# Reading a minibinder interface on a Bacillota HPr protein

The site on this target, an HPr family phosphocarrier protein from Bacillota, mixes exposed hydrophobic side chains with polar and charged groups. A binder has to cover the greasy surface without stranding polar atoms that would otherwise bond to water. The binder here is an 85-residue minibinder with three helices.

Target sequence: MREFTVMFHSVNEIAQFATIANRQPFPVHFNYKDSRLDAKSILSLCALPLQTPVSVELPDRAADGSFLSDIAQFLCDPDA

Starting binder sequence: QKLSFLFFTKESFEKFVELFKQLANDTDDEELKKIIEQKIKEFAEFVEKVNNEELSEKEIEETFKKYDKFFIKYVIAKIESEKNN

Computed backbone of the complex, before any changes:
């Protein structure tokens, strides 16, 4: 499993992320309030607070494709 | 996976409504607009039942998945149309 931190600033960014995640053949999850949730679920993603760092997880081999470049706009530096 | 707490804050529901009202307003297809608006209303009634503790966790999970499947296809269509312009 690889972990990344993302942040969404609008519902449109949530929708963009959901669309990218739904194109992937592998599972994508996020962690919120100690729950591991399906990042392909638009309703679950709408539960996320805006402007808040969120951990996203994917299988190690899933990082070989275009997914990371496709979500680069949402990536957040935990220290920034 | 416990879904009963996730979606039923006022903030979460308002984000859902904002997104799907945008979807309903983006289309020239009056029939599709009516379908989306009806599903928003049905989802609001579902959320109310969850908040009133009228549904079991199994009923919540099954109904959540049903609405999630419905709405995701319109989200994808909106985003893909924006990228193809």
């Amino acid at each position: 499993m690889r972990e990344f931190t993302v942040m969404f600033h609008s519902v449109n960014e949530i929708a963009q992320f959901a669309t990218i995640a739904n194109r992937q053949p592998f599972p994508v999850h996020f962690n919120y309030k100690d729950s591991r949730l399906d990042a392909k679920s638009i309703l679950s993603l709408c539960a996320l607070p805006l402007q808040t760092p969120v951990s996203v997880e994917l299988p190690d081999r899933a990082a070989d494709g275009s997914f990371l470049s496709d979500i680069a706009q949402f990536l957040c530096d935990p220290d920034a | 996976q416990k879904l009963s707490f996730l979606f039923f804050t006022k903030e979460s529901f308002e984000k859902f409504v904002e997104l799907f009202k945008q979807l309903a307003n983006d289309t020239d297809d009056e029939e599709l607009k009516k379908i989306i608006e009806q599903k928003i209303k049905e989802f609001a009634e579902f959320v109310e039942k969850v908040n009133n503790e009228e549904l079991s966790e199994k009923e919540i999970e099954e109904t959540f998945k049903k609405y999630d499947k419905f709405f995701i296809k319109y989200v994808i269509a909106k985003i893909e149309s924006e990228k193809n312009n």

All structures and outcomes below are computed predictions, with no experimental check. Each candidate is made from, and compared with, the best design so far, called the parent sequence.

## 1. L to P at position 19

Is the candidate with L to P at position 19, in the binder's first helix, predicted to be the better binder?

No, it is predicted to be far worse. The parent's L19 nestles against target V11, A15 and I42, whereas the candidate cannot be placed reliably on the target. Proline offers less hydrophobic surface and lacks the backbone NH that a helix needs, so it probably damages both the contact and the helix that presents it.

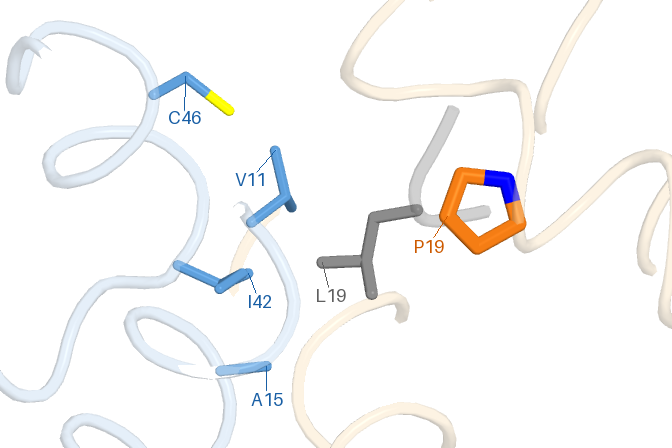
L to P at binder position 19 near target V11, A15, I42 and C46, with the old side chain gray, the new one orange and target residues blue. These views use one predicted model apiece and draw its polar contacts as dashes; some don't hold up in repeat predictions, and the text doesn't count them.

## 2. S to Q at position 12, F to P at position 64, I to W at position 72

Do S to Q at position 12, F to P at position 64 and I to W at position 72 reduce the binder's predicted affinity?

Yes, greatly, and no dependable binding mode remains. In the parent, S12 only grazes target C46 and A47, while in the third helix F64 rests on target L43 and I72 on target N22 and I42. Proline could disrupt that helix and tryptophan could crowd the interface, but their effects cannot be separated.

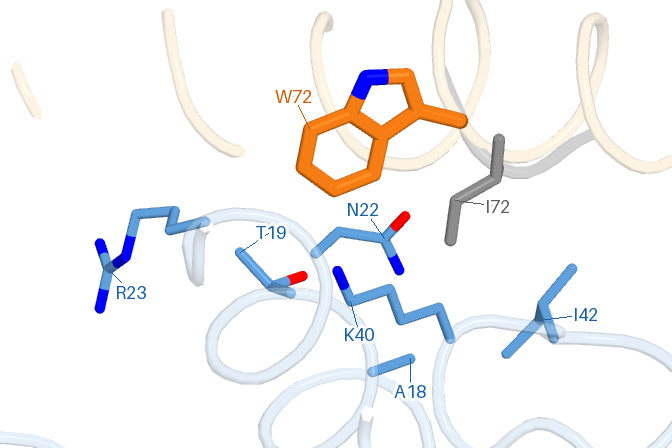
I to W at position 72, overlaid on the parent's pose, with target A18, T19, N22, R23, K40 and I42.

## 3. L to Y at position 6, I to E at position 76, E to K at position 82

Assume L to Y at position 6, I to E at position 76 and E to K at position 82 are introduced. Is binding predicted to drop?

Yes, it is predicted to drop. Binder loop residue 6 trades target Y32 and L37 for S35. E76 keeps target T19 but leaves N22, and K82 loses the faint touch that E82 makes with target N12. Binder Q22 gains a hydrogen bond to N12, which apparently does not compensate. Weaker hydrophobic packing is a plausible cause, though no one substitution can be blamed.

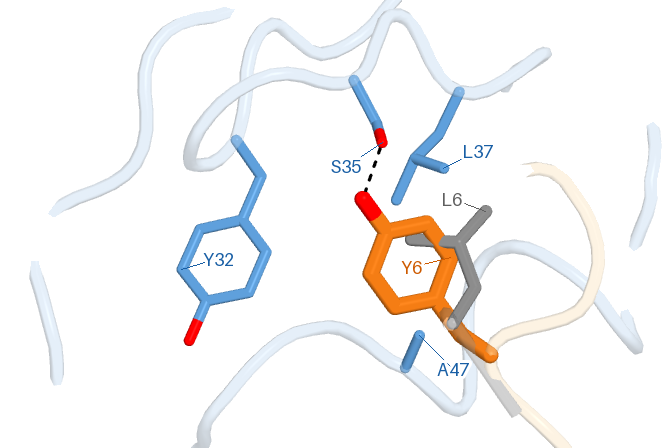
L to Y at position 6, with target Y32, S35, L37 and A47.

## 4. F to Y at position 43, F to L at position 64, I to Y at position 72

What do F to Y at position 43, F to L at position 64 and I to Y at position 72 do to complex formation?

Complex formation is predicted to be strongly disfavoured. Binder residues 43 and 64 both still touch target L43. Y72, however, lies on target T19 and N22 and gives up I42, while binder I76 loses T19 and N22. The large ring may be displacing its neighbour, although the other substitutions could also contribute.

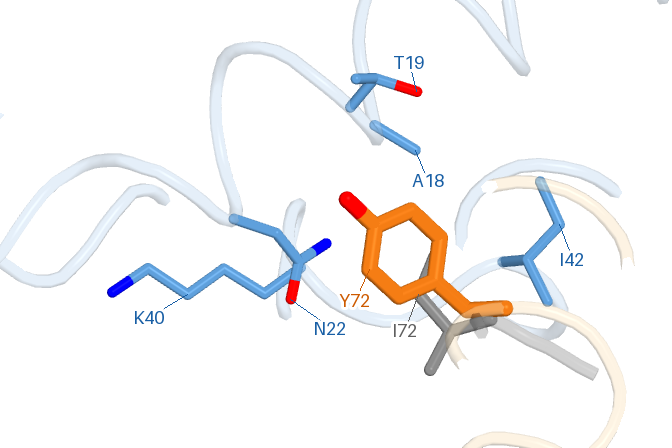
I to Y at position 72, with target A18, T19, N22, K40 and I42.

## 5. D to I at position 68

With D to I at position 68, in the third helix, is the binder predicted to hold the target more tightly?

Seemingly not; its modelled grip loosens drastically, leaving no trustworthy pose. The parent's D68 hydrogen-bonds to target S41 and to the backbone of I42 and L43. A carboxylate is well suited to the free NH groups at the start of a helix, as here. Isoleucine cannot accept these bonds, which likely outweighs any benefit from its hydrophobicity.

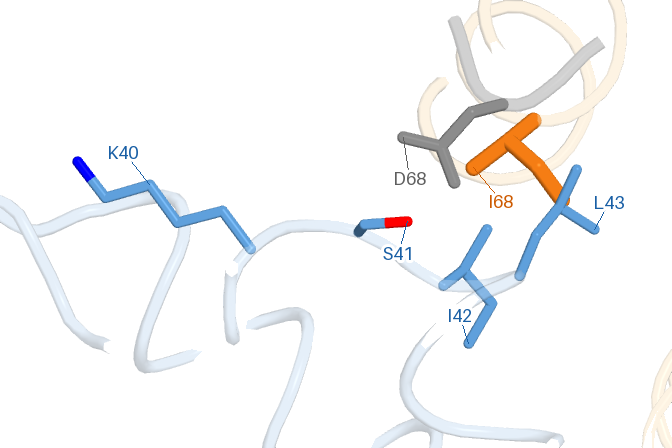
D to I at position 68, overlaid on the parent's pose, with target K40, S41, I42 and L43.

## 6. F to Q at position 5, F to V at position 71, I to L at position 79

Are F to Q at position 5, F to V at position 71 and I to L at position 79 together expected to enhance or reduce affinity?

They are expected to reduce it sharply. Q5 loses a marginal contact with target S35, and V71 settles on target I42, which F71 only brushes. L79 keeps target Q16 and T19 but loses A15. Binder L19 also leaves A15, and binder F43 leaves target L43. These scattered losses suggest that the helices sit less snugly, without singling out a cause.

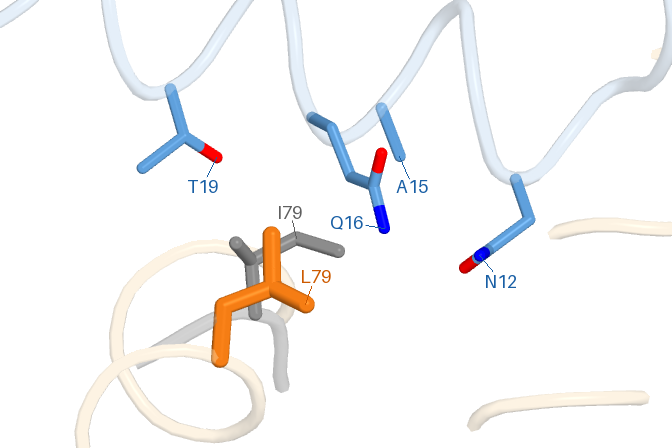
I to L at position 79, with target N12, A15, Q16 and T19.

## 7. F to Y at position 5

Does F to Y at position 5, in the binder's opening loop, give a better predicted binder?

No, the two are predicted to be comparable. F5 hardly reaches target S35, and Y5 makes no lasting contact, so the added hydroxyl seems to have little to gain or disturb. The parent is retained.

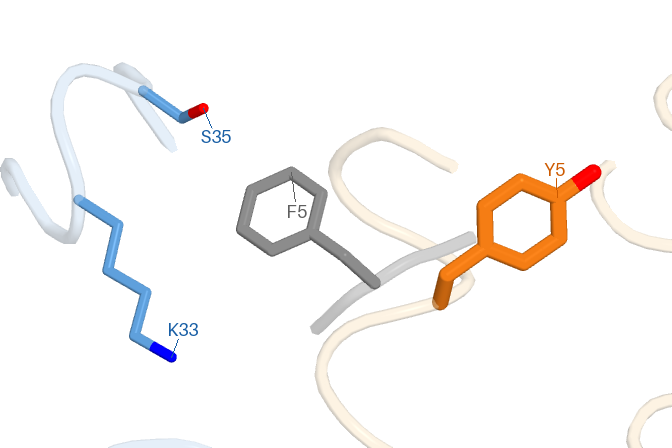
F to Y at position 5, with target K33 and S35.

## 8. D to R at position 68

Does D to R at position 68 lower the predicted affinity for the target?

Yes, by a wide margin, and the complex has no reliable arrangement. Arginine is long, positive and a hydrogen-bond donor. It is unlikely to replace the short acceptor that engages target S41 and the backbone of I42 and L43.

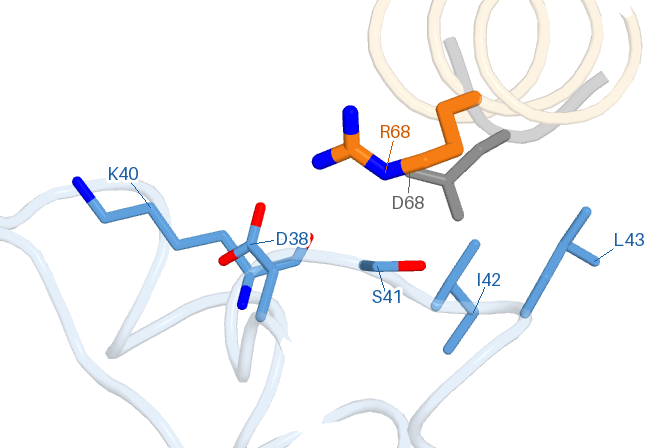
D to R at position 68, overlaid on the parent's pose, with target D38, K40, S41, I42 and L43.

## 9. F to W at position 64

Suppose the binder carries F to W at position 64. Is binding predicted to fall?

No, it is predicted to stay about level. W64 covers target L43 as F64 does. The binder's opening loop rearranges: S4 gains a hydrogen bond to target S44, F7 moves from target L43 to K33, and L6 leaves target L37. The larger ring evidently fits, with gains and losses that may cancel, and it is not carried forward.

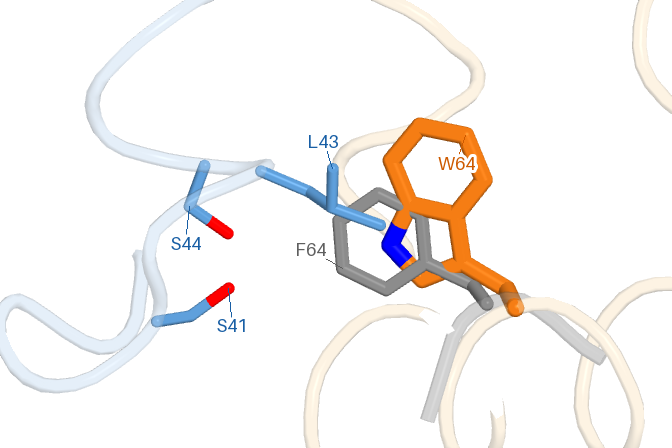
F to W at position 64, with target S41, L43 and S44.

## 10. I to W at position 76

Predict the effect of I to W at position 76, in the third helix, on complex formation.

It is predicted to be heavily disfavoured. I76 lies against target T19 and N22, whereas W76 shifts to N22 and R23. Binder V75 also loses target I42, and binder F7 loses target L43. The bulky indole probably seats poorly on the target helix and unsettles packing farther away.

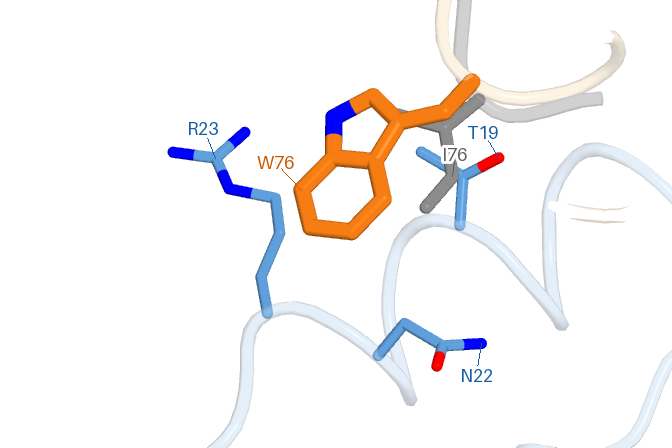
I to W at position 76, with target T19, N22 and R23.

## 11. E to L at position 18

Does E to L at position 18, in the first helix, tighten the binder's modelled hold?

Seemingly not; its predicted grip stays similar. Both side chains lean on target V11. The methylene groups of glutamate may already supply the packing available here, leaving leucine little to add. The parent stands.

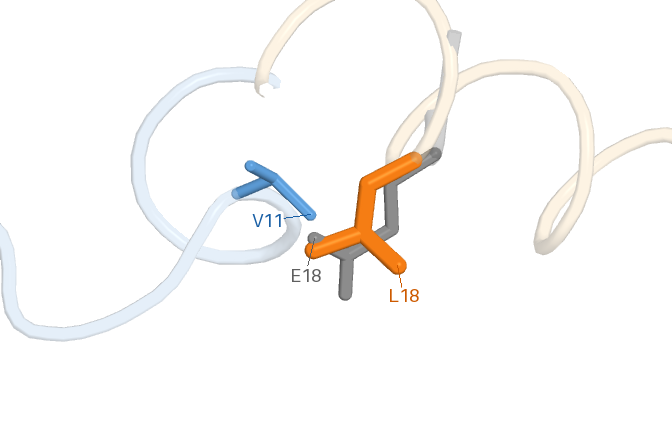
E to L at position 18, with target V11.

## 12. L to F at position 19, F to Y at position 64, I to P at position 79

Is the combination of L to F at position 19, F to Y at position 64 and I to P at position 79 expected to raise or lower affinity?

It is expected to lower it greatly. F19 keeps target V11 and A15 but exchanges I42 for N12. Y64 stays on target L43 and adds hydrogen bonds to S41 and S44. P79 abandons target A15, Q16 and T19 and may distort the third helix. Whichever substitution matters most, the new hydrogen bonds do not rescue the candidate.

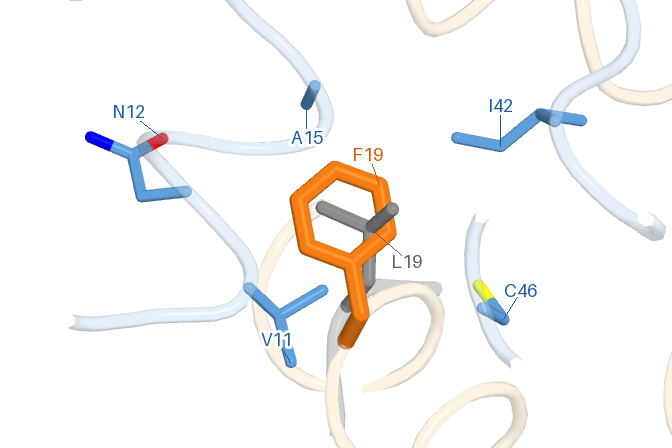
L to F at position 19, with target V11, N12, A15, I42 and C46.

## 13. D to K at position 68

Is the candidate with D to K at position 68 predicted to outperform the parent?

No, it is predicted to be much worse, with no credible placement on the target. Like isoleucine and arginine, lysine cannot stand in for the carboxylate at target S41, I42 and L43. The shared result points to the loss of aspartate itself as the main problem.

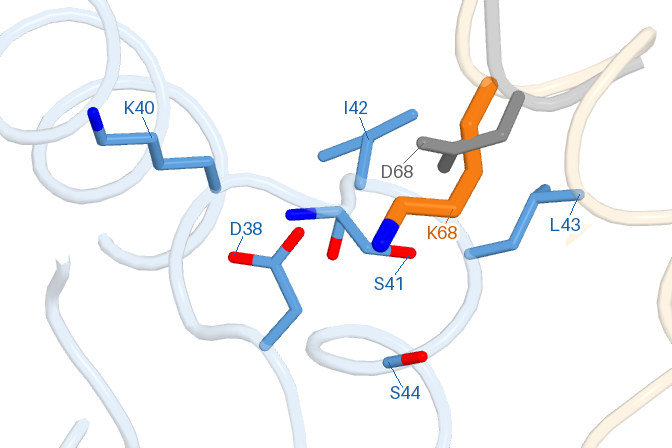
D to K at position 68, overlaid on the parent's pose, with target D38, K40, S41, I42, L43 and S44.

## 14. V to T at position 75

Does V to T at position 75, in the third helix, reduce the predicted affinity?

No, it raises it, and this candidate becomes the parent sequence. V75 touches target A15 and I42, while T75 keeps only A15. Threonine has nearly the shape of valine, with a hydroxyl in place of one methyl, but no new hydrogen bond to the target appears. The contacts do not explain the gain.

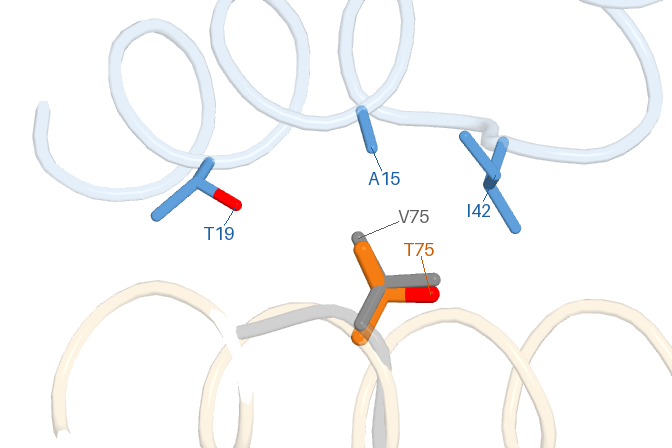
V to T at position 75, with target A15, T19 and I42.

## 15. F to R at position 7, F to V at position 71, I to F at position 72

If F to R at position 7, F to V at position 71 and I to F at position 72 are introduced, is binding predicted to drop?

Yes, it is predicted to drop steeply. R7 gives up the packing of F7 on target L43 and C46. V71 meets target I42, and F72 spreads over target A18, T19, N22 and I42. Yet the binder shifts, with its F20 leaving I42 and its D68 no longer pressed against L43. Broader contact at one position apparently cannot offset losses around the hydrophobic centre.

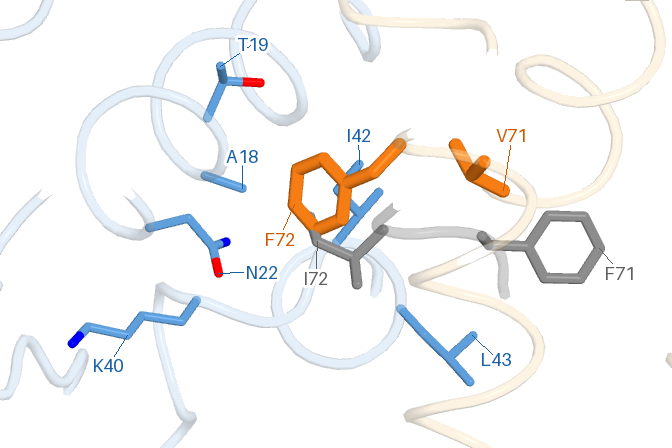
I to F at position 72 and F to V at position 71, with target A18, T19, N22, K40, I42 and L43.

## 16. L to V at position 3, F to L at position 64, D to S at position 68

How do L to V at position 3, F to L at position 64 and D to S at position 68 affect complex formation?

It is predicted to be severely disfavoured, and no convincing pose emerges. In this parent, L3 only skims target L37, and F64 covers target L43. Serine can hydrogen-bond but lacks the charge and reach that D68 brings to target S41 and the adjoining backbone. The earlier results make position 68 the likeliest cause, though it is not isolated here.

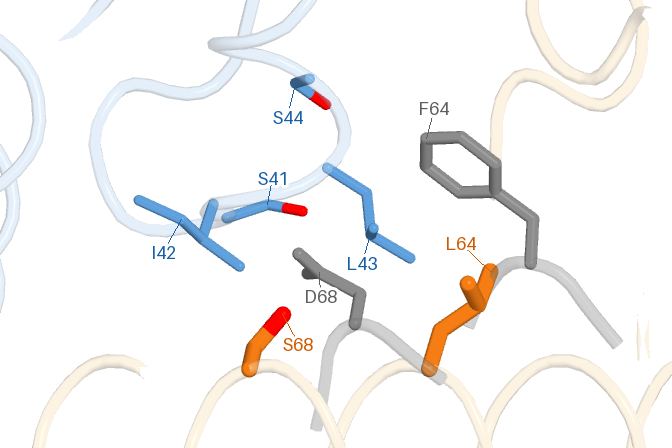
D to S at position 68 and F to L at position 64, with target S41, I42, L43 and S44.

## 17. K to N at position 21, I to M at position 72, K to E at position 83

With K to N at position 21, I to M at position 72 and K to E at position 83, is the binder predicted to grip more tightly?

Seemingly yes; predicted binding improves, and this candidate becomes the parent sequence. Binder residue 21 stays clear of the target before and after. M72 keeps target N22 and I42 and adds A18, perhaps because a flexible chain adapts more readily than the rings tried there. E83 forms a salt bridge with target R23, where K83 has no steady partner. Both changes are plausible contributors, but the credit belongs to the set.

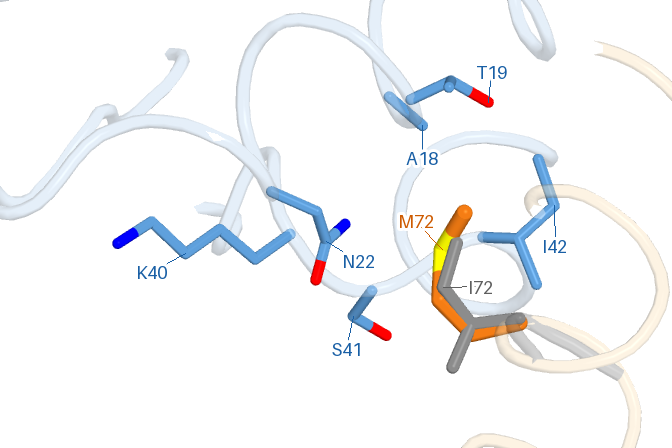
I to M at position 72, with target A18, T19, N22, K40, S41 and I42.

## 18. E to K at position 82

Is E to K at position 82, near the binder's C-terminus, expected to be affinity-enhancing or affinity-reducing?

It is expected to be neither, so the parent is kept. E82 has no persistent contact in this parent, and K82 merely brushes target N12. Charge seems to matter little here, which hints that the other substitutions drive the loss in candidate 3.

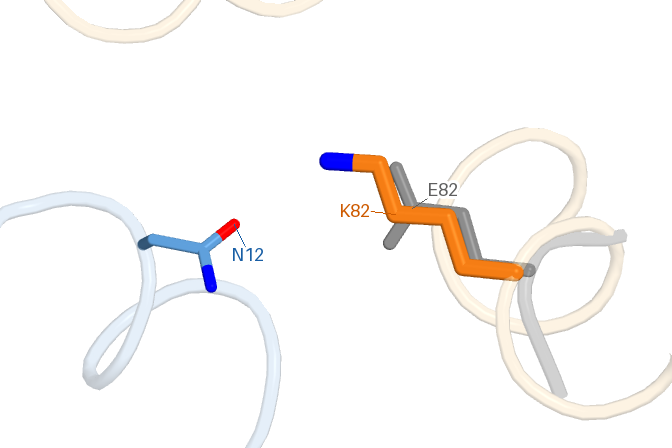
E to K at position 82, with target N12.

## What this target wants from a binder

The best design is candidate 17, which carries K to N at position 21, I to M at position 72, V to T at position 75 and K to E at position 83. It is predicted to bind far better than the starting design, with a confidently modelled interface.

Final binder sequence: QKLSFLFFTKESFEKFVELFNQLANDTDDEELKKIIEQKIKEFAEFVEKVNNEELSEKEIEETFKKYDKFFMKYTIAKIESEENN

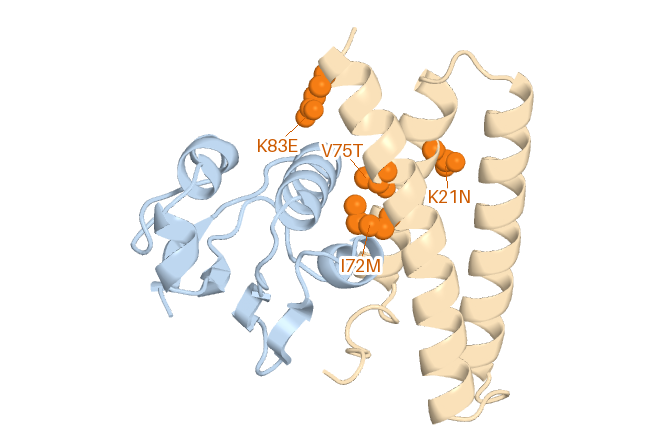
The whole final complex, with the target pale blue, the binder pale orange and side chains that differ from the start as orange spheres.

The predictions favour aspartate at binder position 68, bonded to target S41 and the backbone of I42 and L43, surrounded by hydrophobic packing. Binder F7, F16, F43 and F64 gather around target L43, with tryptophan also tolerated at 64. Binder L19 and F20 cover target I42, and binder K15 bonds to the backbone of target C46 and L48. Positions 15, 16 and 20 are never varied, so their preferences remain untested.

Along the target helix running past A15 and N22, the predictions favour moderately sized side chains: methionine at binder position 72, threonine at 75, and isoleucine at 76 and 79. Binder E80 and E83 pair with target R23 in the final model. The substitutions tried singly at 5, 18 and 82 make little difference.

The predictions argue against replacing D68, putting proline in the contacting helices, or placing tryptophan at 76. Aromatic rings at 72 and valine at 71 also merit caution, although they appear only alongside other substitutions.